Nanobody mutants against a thioredoxin from Mesonia

The target is a thiol reductase thioredoxin from the bacterium Mesonia, shown here as a sequence that may be one domain of the protein.

Target sequence: MKINNLKSIKFSFLLFFLVNLYTLAQEKNPTADKNHTGLITQEDFRTGSTADWFIKAYDAYKPKKKVLKEIKKPIKKYHIKVFMGTWCPDSRREVPKLLKLLDDVNFKEKNLEIYSMDRSKSTENDYEEGLDIQRVPTIIFFDKNGKEVNRFVEFPQKTLEKDILKIVTEQPYKNVYAE

Starting nanobody, numbered like the target straight along the chain: QVQLQESGGGLVMTGGSLRLSCAVSGRTFTNGAFAWFRQAPGKEREFVSGMGSNSGRTYSADSVKDRFTISRDKTKNTVYLQMNSLKPEDTAVYYCAASPIFMLRGYADPENYDYWGQGTQVTVSS

Nothing here was measured in an experiment: the structures and the effects on binding are all computational predictions.

The first mutant carries R to G at position 105, in the third binding loop (CDR3). In the starting design, the R105 side chain hydrogen-bonds to the backbone of the target's E109 and L112 and lies against E109, while its own backbone hydrogen-bonds to E113. Losing this side chain is predicted to be very harmful, and the starting design stays the working design. The model finds no reliable placement for G105, so no new contacts can be read. A likely reason is that glycine has no side chain to replace arginine's hydrogen bonds or its positive charge near acidic E109.

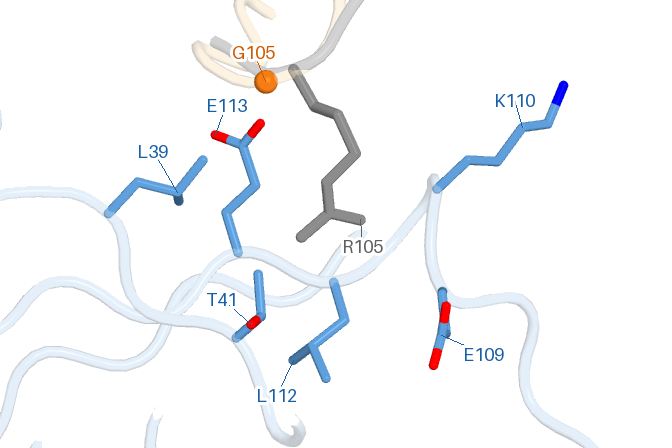
R to G at position 105, with the old side chain in gray, the new residue in orange and target residues including E109, L112 and E113 in blue. Only one of the repeated predictions is pictured each time, with dashes for its possible hydrogen bonds; the text goes by what most predictions agree on, which may be fewer bonds.

The next mutant combines L to P at position 104 with R to N at position 105. L104 touches the target's L39 and Y127, and its backbone hydrogen-bonds to E113; R105 has the contacts just described. Together the two mutations are predicted to be very harmful, and neither is kept. Again the model gives no trustworthy pose. Asparagine is polar but shorter than arginine and uncharged, which may be part of the problem, though this mutant cannot divide the blame between the two positions.

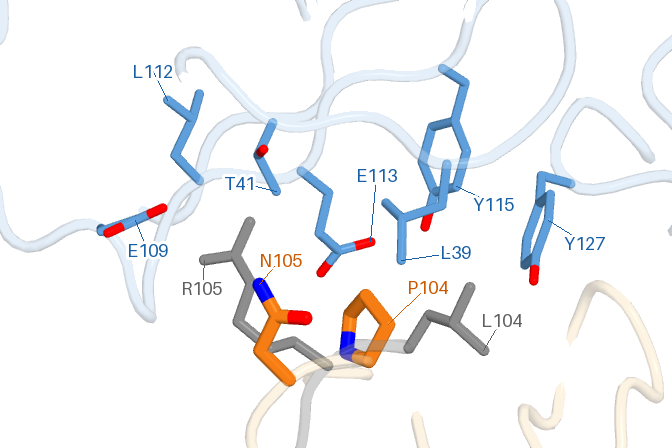
L to P at position 104 and R to N at position 105, near the target's L39, E109, L112, E113 and Y127.

Now P to L at position 100 is paired with Y to K at position 107, both in CDR3. P100 rests against the target's N145, while Y107 has no steady contact with the target. The pair is predicted to be helpful, and both mutations enter the working design. L100 still rests against N145, K107 still touches nothing steadily, and neighboring I101 now also meets G146. Leucine's larger greasy side chain may cover this patch better, but the two mutations were not separated.

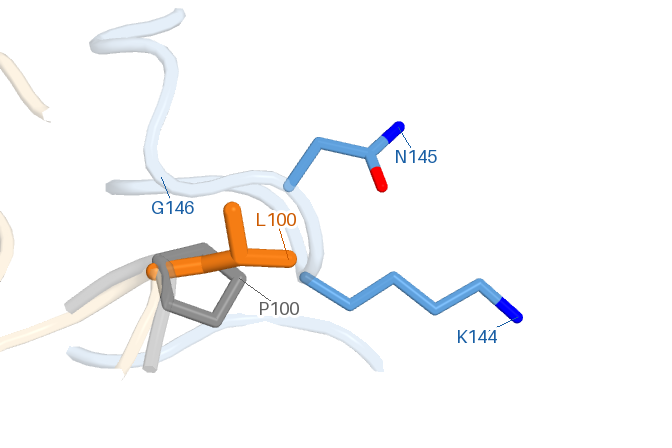
P to L at position 100, beside the target's K144, N145 and G146.

In the second binding loop (CDR2), S to L at position 55 replaces a small polar residue that sits against the target's E129. This mutation is predicted to be harmless, with binding about unchanged, and the working design keeps its serine. L55 touches Y127 as well as E129, and the backbone of G56 gains a hydrogen bond to E129. Perhaps the added greasy contact with Y127 is offset by placing a nonpolar side chain against a charged glutamate.

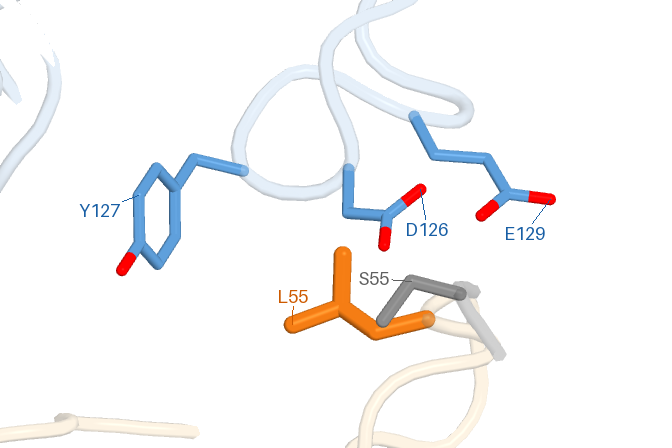
S to L at position 55, near the target's D126, Y127 and E129.

Another double mutant joins N to R at position 54, in CDR2, with L to A at position 104. In the working design N54 only grazes the target's E129 and L131, while L104 touches L39 and Y127 and makes its backbone hydrogen bond to E113. The combination is predicted to be helpful, so R54 and A104 are carried forward. R54 hydrogen-bonds to the backbone of G130 and lies against G130 and L131. A104 gives up L39 but keeps Y127 and the backbone bond to E113. The longer arginine probably brings the gain by reaching what asparagine could not, although the pair was tested only together.

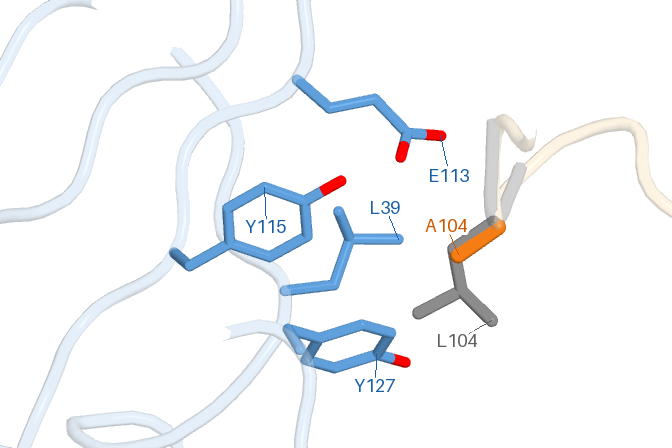
L to A at position 104, near the target's L39, E113, Y115 and Y127.

S to K at position 55 comes next, together with L to Y at position 100. S55 touches the target's D126 and E129, and L100 sits against N145. This mutant is predicted to be very harmful, and the working design is unchanged. K55 has only a slight contact with E129, whereas Y100 still rests on N145 and I101 gains F142. Lysine's positive charge might have been expected to suit this acidic patch, so the contacts do not fully explain the size of the loss, nor show which mutation causes it.

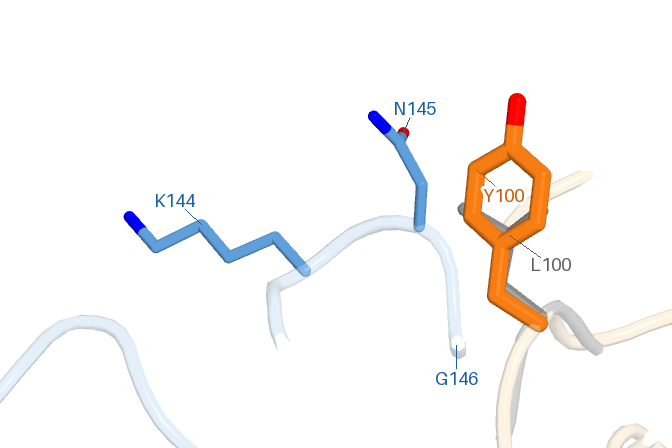
L to Y at position 100, near the target's K144, N145 and G146.

M to Y at position 103 changes a CDR3 residue that touches the target's H79, N111, L112 and E113. The prediction is again harmless, with no clear gain or loss, and methionine stays. Y103 keeps H79 and picks up K110 but leaves the other three. Meanwhile, A104 gains L39 and Y115, and the binder's N112 hydrogen-bonds to K110. These new contacts may roughly pay for the lost ones.

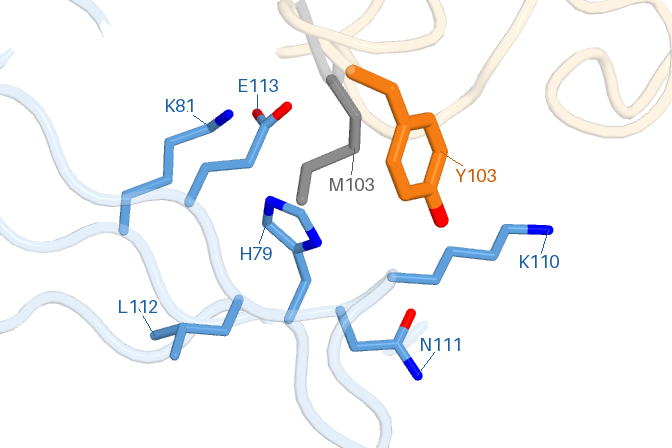
M to Y at position 103, near the target's H79, K110, N111, L112 and E113.

G to S at position 56, in CDR2, starts from a residue with no steady contact with the target. On its own, this small mutation is predicted to be helpful, and S56 joins the working design. The new serine just reaches the target's E129, and its neighbor S55 now hydrogen-bonds to that same residue. Small polar side chains plausibly suit a charged glutamate.

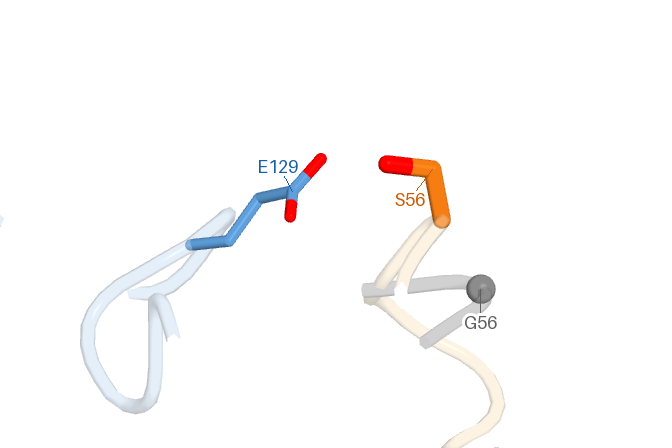
G to S at position 56, beside the target's E129.

The following mutant has R to H at position 54 and S to G at position 56. R54 holds the backbone of the target's G130 and lies against G130 and L131; S56 lightly touches E129. Together these mutations are predicted to be harmful, and the working design keeps R54 and S56. H54 touches E129 and G130 but loses the hydrogen bond and L131, G56 has no steady contact, and S55 loses its bond to E129. The lost polar contacts probably matter, though the share of each mutation is unknown.

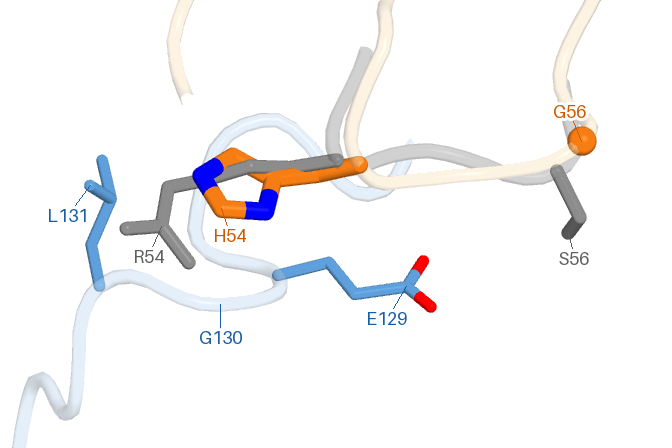
R to H at position 54 and S to G at position 56, near the target's E129, G130 and L131.

A to P at position 104 tests proline alone, where A104 touches the target's Y127 and its backbone hydrogen-bonds to E113. It is predicted to be very harmful, so alanine remains. The model offers no dependable pose. Proline's ring stiffens the chain and leaves it without a backbone N-H, which may not suit a position whose backbone bonds to the target.

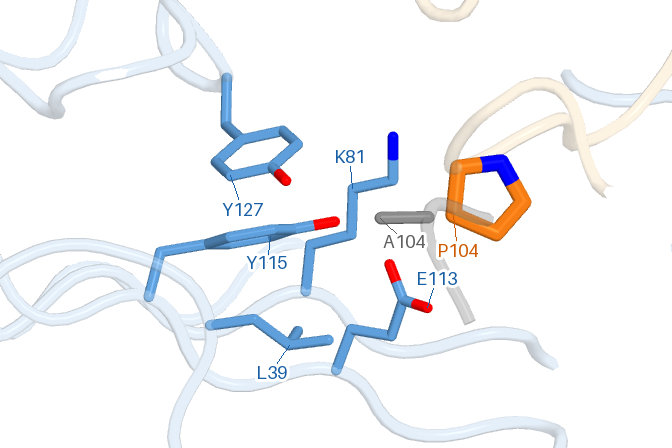
A to P at position 104, laid onto the earlier design's pose, near the target's L39, E113, Y115 and Y127.

R to I at position 54 isolates the CDR2 arginine that bonds to the backbone of the target's G130 and touches L131. By itself the mutation is predicted to be harmful, and R54 stays. I54 touches only G130. Isoleucine's side chain cannot form hydrogen bonds, which is the likeliest reason.

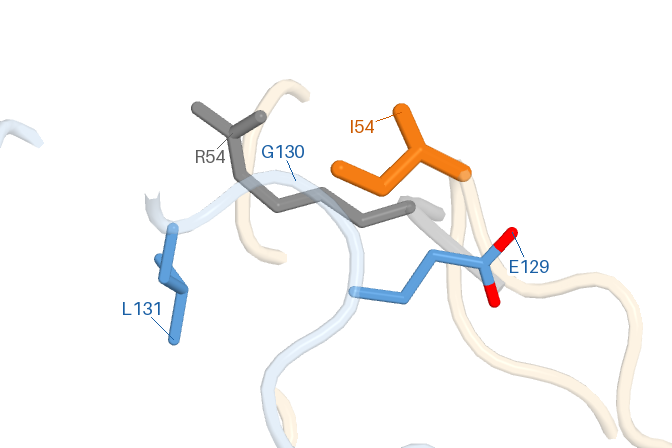
R to I at position 54, near the target's E129, G130 and L131.

G to P at position 52 also lies in CDR2, but G52 has no steady contact with the target. The mutation is predicted to be helpful, and P52 enters the working design. It touches nothing steadily either, so contacts do not explain the gain. Proline is stiffer than glycine and may steady the loop, but that is only a guess.

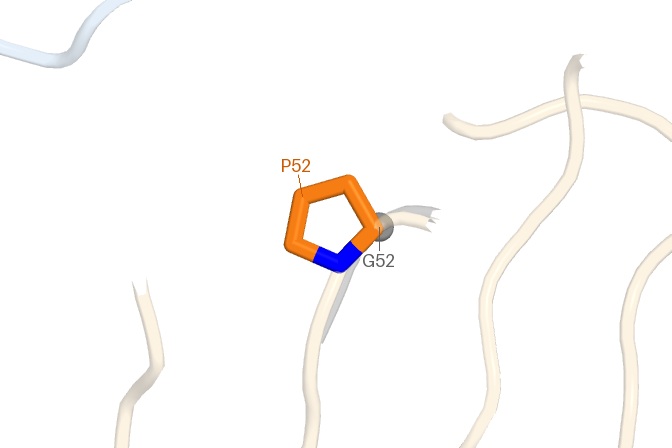
G to P at position 52, with no target residue close enough to be drawn.

In CDR3, I to L at position 101 is combined with A to P at position 104. I101 touches the target's H79 and G146; A104 has its contact with Y127 and its backbone bond to E113. The pair is predicted to be very harmful and is not kept. L101 touches H79, K81 and F142, and P104 touches E113, Y115 and Y127, but the backbone hydrogen bond is gone and M103 loses L112. Proline alone was also very harmful here, so it may well dominate; the effect of L101 stays unknown.

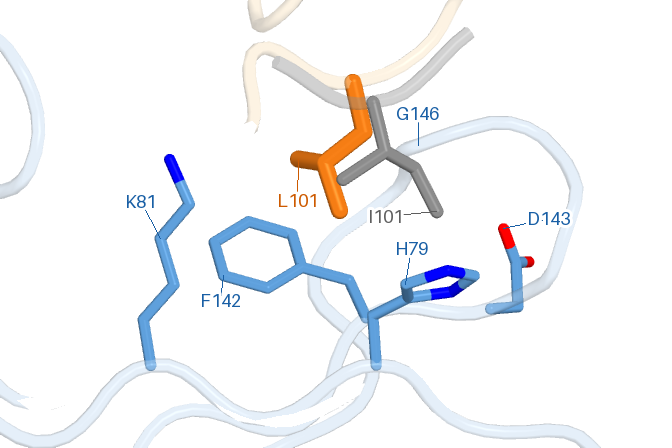
I to L at position 101, near the target's H79, K81, F142 and G146.

R to L at position 54 and R to S at position 57 remove two CDR2 arginines. R54 has its usual contacts with the target's G130 and L131. R57 hydrogen-bonds to the backbone of E124, touches N125 and D126, and forms a salt bridge with D126. Losing both is predicted to be very harmful, and both arginines stay. L54 still touches G130 and L131 but without the hydrogen bond, and S57 keeps only a hydrogen bond to D126. Serine has no charge to pair with that aspartate, a likely part of the loss.

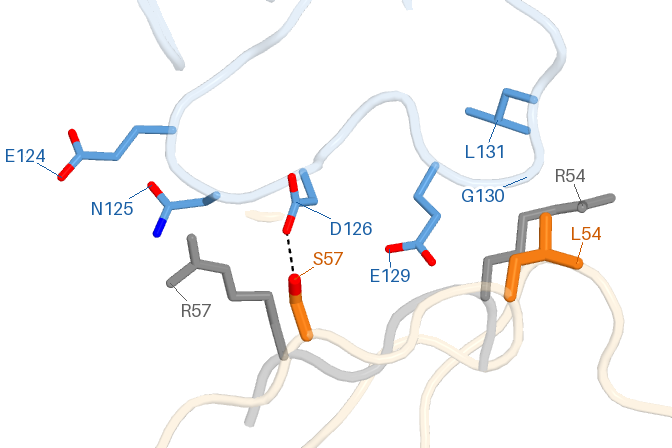
R to L at position 54 and R to S at position 57, near the target's E124, N125, D126, G130 and L131.

R to N at position 54 is joined by M to F at position 103. R54 holds the target's G130 and touches L131, while M103 touches H79, N111, L112 and E113. This mutant is predicted to be harmful, and the working design stands. N54 touches only G130. F103 gains K81 and K110 but loses L112, R105 gains a salt bridge with E113, and R57 loses its contact with D126. The shorter, uncharged asparagine probably contributes, since other replacements of R54 also did badly, but the role of F103 is unresolved.

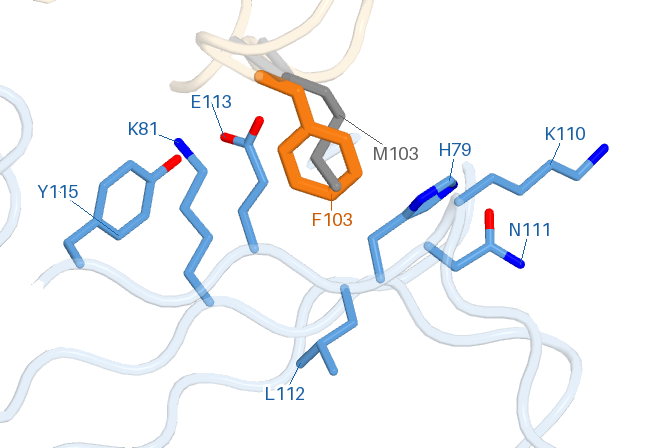
M to F at position 103, near the target's H79, K81, K110, N111, L112 and E113.

The best design overall is therefore the working design that took in P52, and it is predicted to bind far better than the starting nanobody. It differs by P52, R54, S56, L100, A104 and K107.

Final design: QVQLQESGGGLVMTGGSLRLSCAVSGRTFTNGAFAWFRQAPGKEREFVSGMPSRSSRTYSADSVKDRFTISRDKTKNTVYLQMNSLKPEDTAVYYCAASLIFMARGKADPENYDYWGQGTQVTVSS

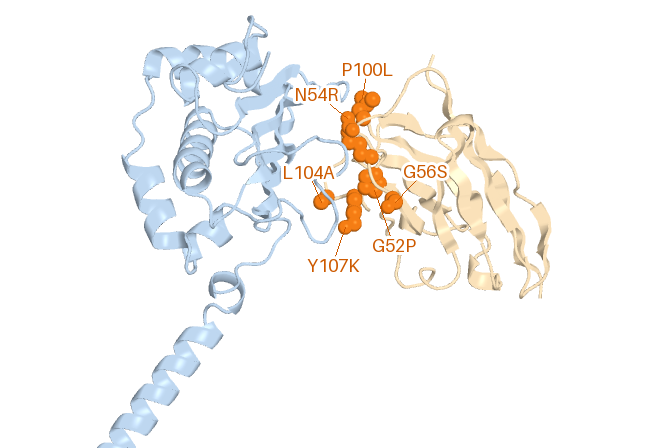
The whole final complex, with the target in pale blue, the binder in pale orange and the side chains that differ from the start as orange spheres.

What does this target want from a binder? The predictions favor arginine at three positions. R105 reaches the backbone of E109 and L112, and both mutants lacking it fare very badly, though one also carries a proline. R54 holds the backbone of G130; histidine, isoleucine, leucine and asparagine all do worse there, with only isoleucine tested alone. R57 pairs with acidic D126, but its loss was seen only alongside that of R54.

Near E129, small polar residues at positions 55 and 56 look suitable. Leucine at 55 is tolerated, while lysine there appeared only in a poor double mutant. In CDR3, position 104 needs a residue that lets its backbone bond to E113: alanine serves, and proline should be avoided, having failed in all three mutants that carried it. Position 103 favors a sizeable side chain against H79 and its neighbors, with methionine and tyrosine about equal. A greasy residue is favored at 100, where leucine came in with a helpful pair and tyrosine with a very harmful one. I101 also touches H79, but its own importance is untested. Finally, P52 is a reminder that a residue can be predicted to help without touching the target at all.